Side-chain swaps in a minibinder against a Paenibacillus MPN domain-containing protein

The target is an MPN domain-containing protein from Paenibacillus, or possibly one domain of it: MTSDALRQLIAHSLEALPAEACGLLLSRDDDLTIDCIVPIRNSSPSPERRFSFDPRDWIKAFYDAQKNQQHLVGFFHSHPSGAPLPSATDYAGLPQGYGGIYCIVSAAPDAPLVKAYREHDGELHPLGRVCILRG

The starting binder, the first baseline, has 66 residues: MEELMERLEKRIYKKSEEEGLDSSLRKLLLVMLYRSAADIAEDSDAERKLIDFIEESFSIIREYRA

All structures, and all gains, losses and ties, are computed estimates rather than measurements.

Round 1 swaps the binder's leucine 30 to phenylalanine, isoleucine 60 to valine and tyrosine 64 to leucine. Predicted affinity goes down. On binder helix 3, the shorter Val60 keeps target Arg56 and Ile59 but no longer reaches Pro55, while Leu64 keeps the tyrosine's partners. Phe30, like the leucine, only grazes target Pro95. Thinner cover of the target's helix may contribute to the loss.

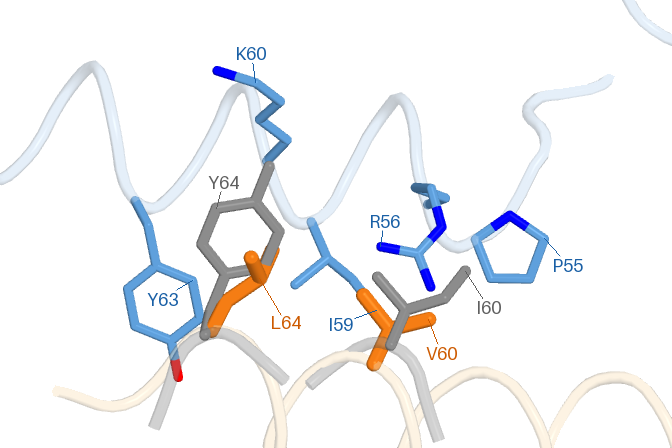
Tyrosine 64 to leucine and isoleucine 60 to valine, with old side chains gray, new ones orange, and target Pro55, Arg56, Ile59, Lys60 and Tyr63 blue. In every panel, a dashed line is a polar contact in that particular model; the text follows the consensus of the predictions, so the two can differ.

Round 2 changes serine 36 to arginine, aspartate 39 to leucine and glutamate 63 to glutamine. Swapping these in is expected to leave a weaker binder. Leu39 gives up hydrogen bonds to target Ser44 and Ser52 and a salt bridge to Arg50, and Gln63 loses the bridge to target Arg56. A new bond from Arg36 to the target's Phe53 backbone apparently cannot make up for the missing acids.

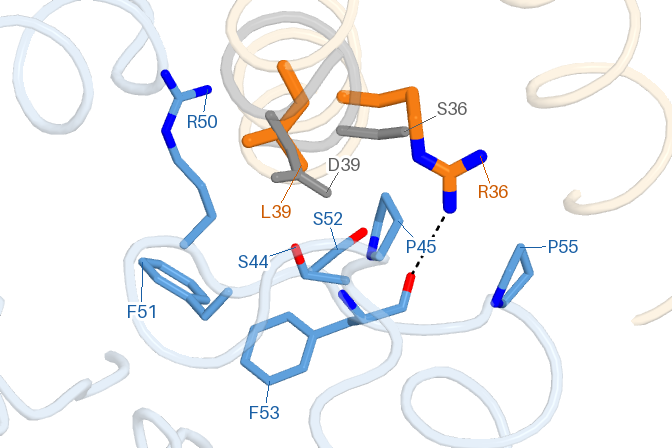
Aspartate 39 to leucine and serine 36 to arginine, near target Ser44, Arg50, Ser52 and Phe53.

Round 3 tries leucine 28 to valine, tyrosine 34 to valine and tyrosine 64 to isoleucine. In this binder, the set leaves predicted binding about the same, and it is not kept. Val28 still meets target Trp58, Phe62, Leu72 and Phe75, Ile64 retains its neighbours, and Val34 loses only target Leu94. These sites seem to tolerate smaller hydrophobic side chains.

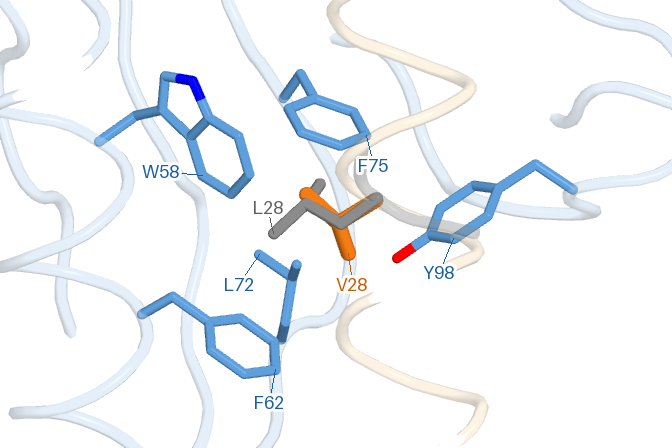
Leucine 28 to valine, among target Trp58, Phe62, Leu72 and Phe75.

Round 4 swaps methionine 32 to serine, aspartate 43 to serine and isoleucine 60 to leucine. Adding these should make binding weaker, according to the prediction. On helix 2, Met32 lies against target Phe53 and Trp58, whereas Ser32 hydrogen-bonds to the tryptophan and leaves the phenylalanine. A polar group may suit this aromatic patch poorly. Leu60 keeps the same partners, and binder loop position 43 has no stable contact either way.

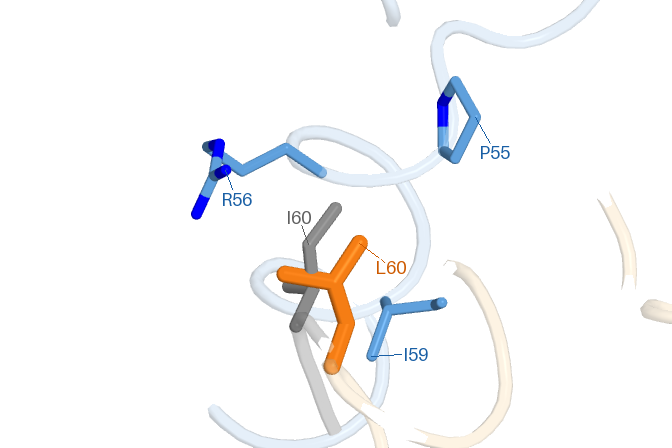
Isoleucine 60 to leucine, beside target Pro55, Arg56 and Ile59.

Round 5 takes serine 24 to aspartate, methionine 32 to arginine and phenylalanine 53 to tyrosine. Predicted affinity for the variant falls. Arg32 bonds to target Ser43 and the Phe53 backbone, but brings charge to the aromatic patch, a plausible cost. Asp24 settles against target Phe62 and Leu72, while binder Leu28 loses target Phe62 and Phe75. Binder Tyr53 makes only glancing contact.

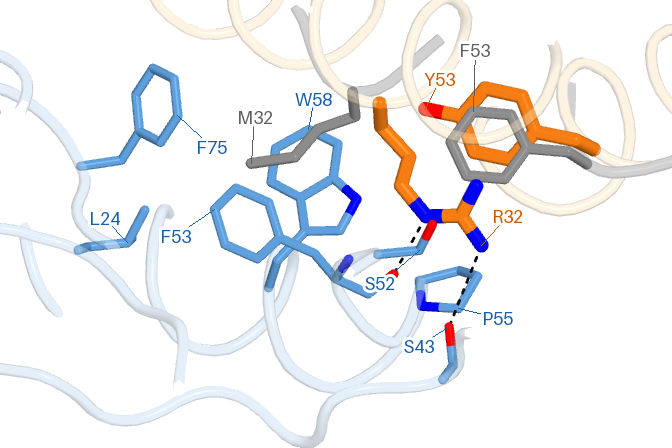
Methionine 32 to arginine and phenylalanine 53 to tyrosine, with target Ser43, Phe53, Pro55 and Trp58.

Round 6 changes leucine 25 to phenylalanine, tyrosine 34 to histidine and isoleucine 40 to leucine. The swaps yield a weaker predicted binder. Phe25 adds target Ile59 to its partners, but His34 loses target Leu94 and Leu40 lets go of target Pro45. The losses along the target's loops may outweigh the gain.

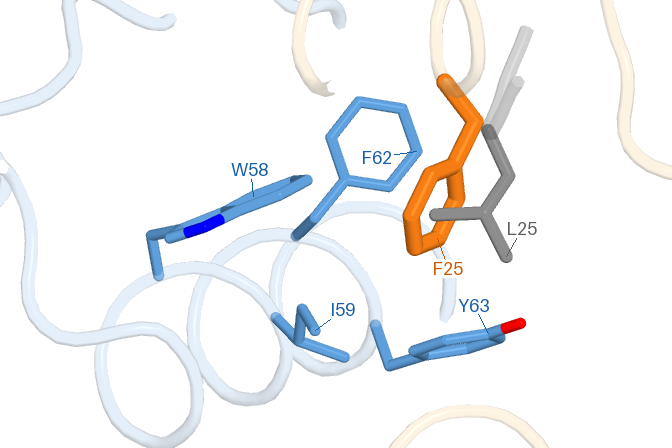
Leucine 25 to phenylalanine, facing target Trp58, Ile59, Phe62 and Tyr63.

Round 7 swaps tyrosine 13 to arginine, leucine 30 to isoleucine and methionine 32 to glutamine. In this binder, they reduce modelled binding. Position 13, on helix 1, has no lasting target contact, and position 30 stays marginal. Gln32 still meets target Phe53 and Trp58, so its polarity may be the trouble, though binder Asp39 also loses its salt bridge to target Arg50.

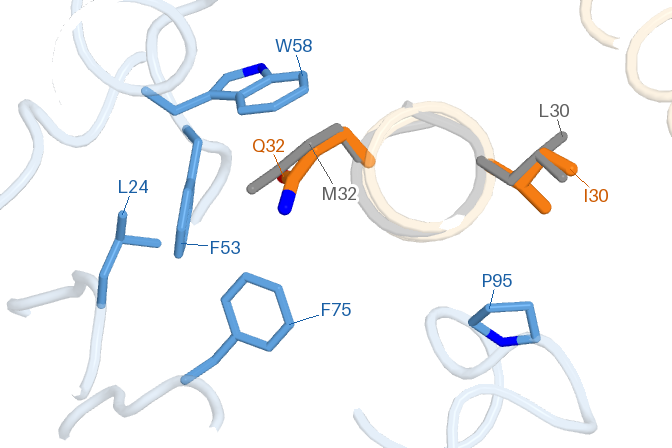
Methionine 32 to glutamine and leucine 30 to isoleucine, with target Phe53, Trp58 and Pro95.

Round 8 tries leucine 28 to methionine, methionine 32 to alanine and phenylalanine 53 to tyrosine. Adding these is predicted to make binding tighter, and all three enter the baseline. The flexible Met28 reaches target Leu24 in place of Leu72, and Ala32 stays against target Trp58. Binder Tyr53 keeps target Pro55 and adds hydrogen bonds to the target's Trp58 and Phe53 backbone. The same tyrosine makes neither bond alongside Arg32 in round 5, so the small alanine may leave room for its hydroxyl.

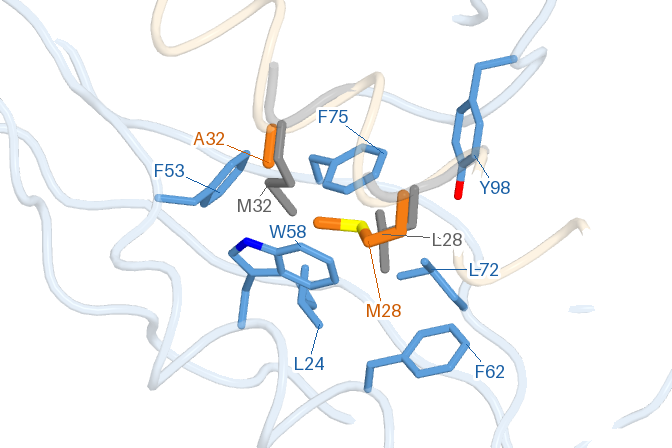
Leucine 28 to methionine and methionine 32 to alanine, among target Leu24, Phe53, Trp58 and Phe75.

Round 9 changes tyrosine 34 to phenylalanine, serine 36 to tyrosine and alanine 38 to leucine. Predicted affinity goes up, and this variant becomes the baseline. Leu38 extends the alanine's contact with target Ala92 to Gly93, and its backbone bonds to target Arg50. Phe34 keeps target Gly93 and Pro95 but not Leu94, while Tyr36, like the serine, only brushes target Ser52. Fuller nonpolar cover around target Gly93 may explain the gain, though no swap is tested alone.

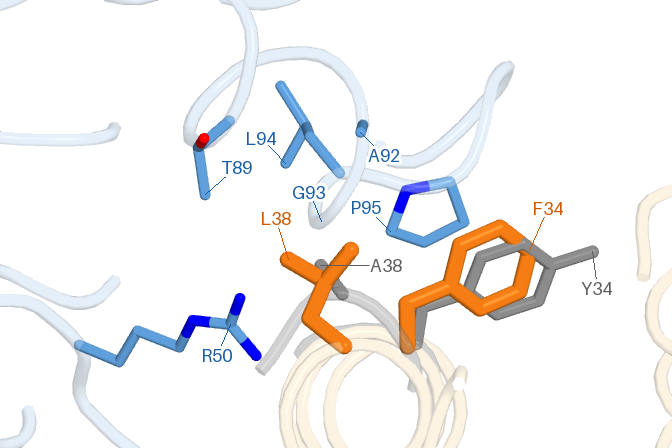
Tyrosine 34 to phenylalanine and alanine 38 to leucine, by target Arg50, Ala92, Gly93 and Pro95.

Round 10 swaps methionine 28 to lysine, leucine 29 to phenylalanine and tyrosine 53 to histidine. These are expected to leave a far weaker binder. Lys28 loses target Leu24, Phe53 and Phe75, probably because its charge fits badly among hydrophobic residues. His53 lacks the tyrosine's bond to the target backbone, while Phe29 remains against target Trp58.

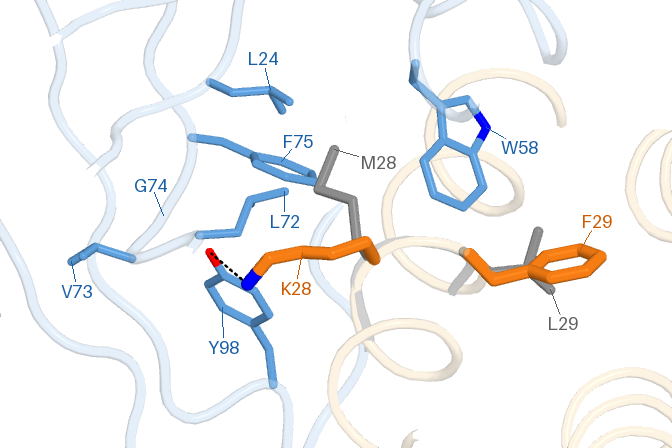
Methionine 28 to lysine and leucine 29 to phenylalanine, with target Leu24, Trp58, Leu72 and Phe75.

Round 11 returns alanine 32 to methionine, phenylalanine 34 to tyrosine and tyrosine 53 to phenylalanine. In this binder, the reversals reduce predicted binding. Positions 32 and 34 keep their partners, but removing the hydroxyl at 53 ends its bond to the target's Phe53 backbone. Met28 also trades target Leu24 and Phe53 for Tyr98. This fits the idea that binder positions 28, 32 and 53 work together.

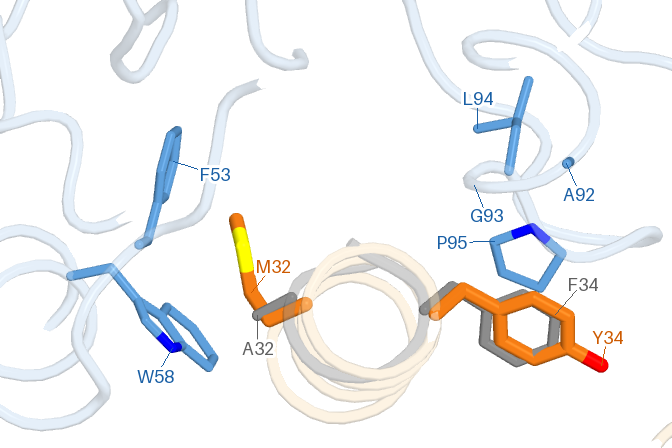
Phenylalanine 34 to tyrosine and alanine 32 to methionine, near target Phe53, Trp58, Gly93 and Pro95.

Round 12 takes arginine 35 to histidine, tyrosine 53 to lysine and arginine 65 to leucine. Adding these is predicted to make binding much weaker. His35 finds the backbone of target Gly93 but forfeits the long arginine's bonds to the backbones of target Phe51 and Thr89. Lys53 loses the tyrosine's hydrogen bond, and Leu65 scarcely reaches target Tyr63. The lost bonds are a likely cause.

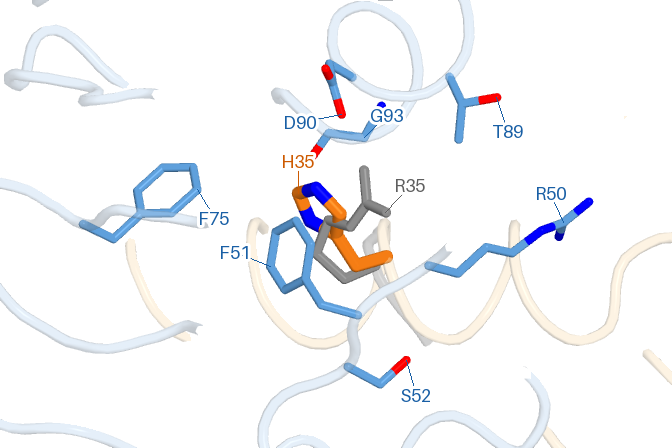
Arginine 35 to histidine, among target Phe51, Phe75, Thr89 and Gly93.

Round 13 changes serine 24 to asparagine, tyrosine 36 to proline and glutamate 63 to glutamine. Predicted affinity drops sharply. Asn24 stays peripheral, and Gln63 again gives up the salt bridge to target Arg56. Pro36 rests on target Ser52, but the backbone of binder Arg35 loses its bond to that serine. Proline cannot donate a helical hydrogen bond and may distort helix 2.

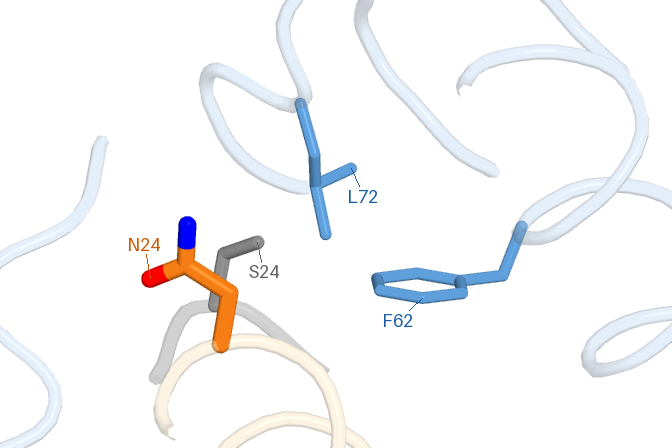
Serine 24 to asparagine, near target Phe62 and Leu72.

Round 14 tries phenylalanine 34 to histidine, serine 57 to asparagine and isoleucine 60 to leucine. Swapping these in gives a weaker binder in the prediction. His34 and Leu60 keep their partners, and Asn57 makes fuller contact with target Ile59, so the local contacts do not explain it. The cost may be indirect, as binder Ala32 and Tyr53 both lose their hold on target Phe53.

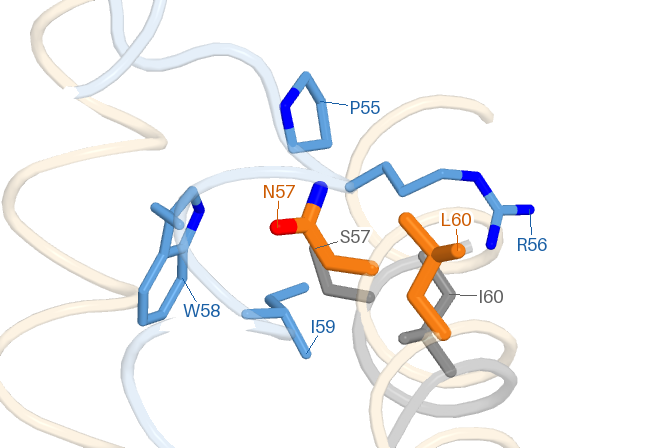
Isoleucine 60 to leucine and serine 57 to asparagine, beside target Pro55, Arg56, Trp58 and Ile59.

Round 15 swaps leucine 25 to glutamate, leucine 30 to phenylalanine and phenylalanine 34 to tyrosine. In this binder, they greatly reduce computed binding. Glu25 hydrogen-bonds to target Tyr63 but abandons Trp58, while binder positions 30 and 34 keep their contacts. Placing a carboxylate against the target's aromatic rings is the likeliest penalty.

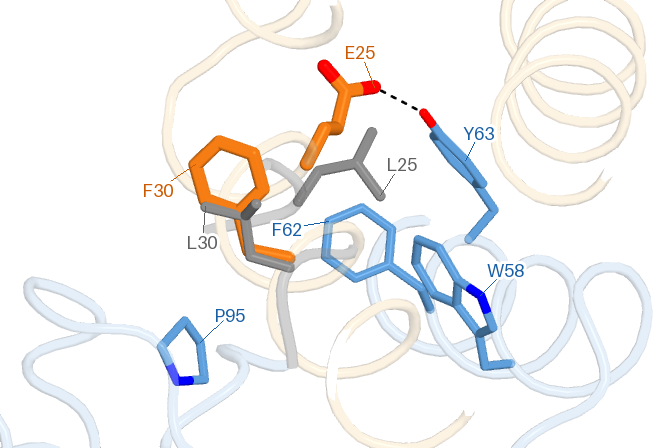
Leucine 25 to glutamate and leucine 30 to phenylalanine, with target Trp58, Phe62, Tyr63 and Pro95.

Round 16 changes leucine 29 to tryptophan, serine 57 to isoleucine and isoleucine 60 to glutamine. Adding these is expected to make binding far weaker. The variant cannot be placed reliably on the target, so its contacts are unknown. Tryptophan may be too bulky where Leu29 meets target Trp58, and glutamine too polar where Ile60 covers target Pro55 and Ile59.

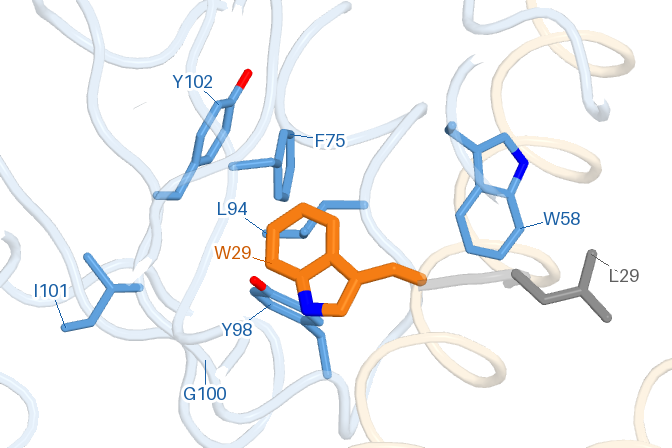
Leucine 29 to tryptophan, laid onto the baseline's pose, with target Trp58, Phe75, Leu94 and Tyr98.

The best design is that of round 9, which also carries the round 8 swaps and is predicted to bind far better than the start, with a confidently modelled interface: MEELMERLEKRIYKKSEEEGLDSSLRKMLLVALFRYALDIAEDSDAERKLIDYIEESFSIIREYRA

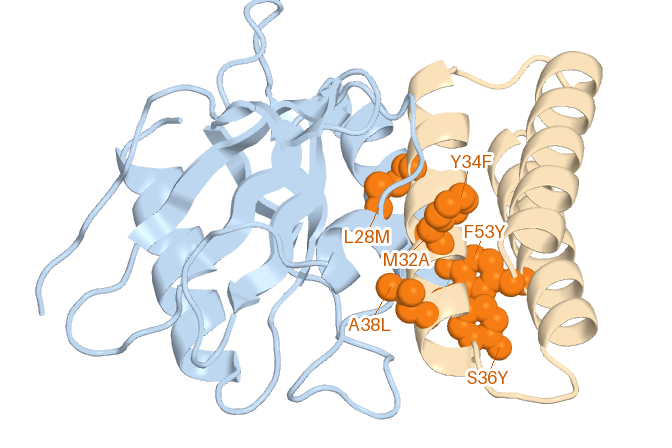
The final complex, with the target pale blue, the binder pale orange and side chains that differ from the start as orange spheres.

The predictions favor a hydrophobic face on binder helix 2, with Leu25, Met28, Leu29, Val31 and a small Ala32 covering the patch around target Trp58 and Phe75. Further along, they favor nonpolar Phe34 and Leu38 by target Gly93. Hydrogen bonds come from binder Arg35 and Tyr53, which reach the target backbone, and from Asp39, which meets target Ser44 and Ser52. On helix 3, the preference is for Ile60 and a hydrophobic side chain at 64 against target Ile59, with Glu63 opposite target Arg56.

Because the swaps come in groups, each single preference is an inference. Within that limit, the predictions disfavor charge at binder positions 25 and 28, polar side chains at 32, proline within helix 2, and replacing Arg35, Tyr53, Ile60 or Glu63.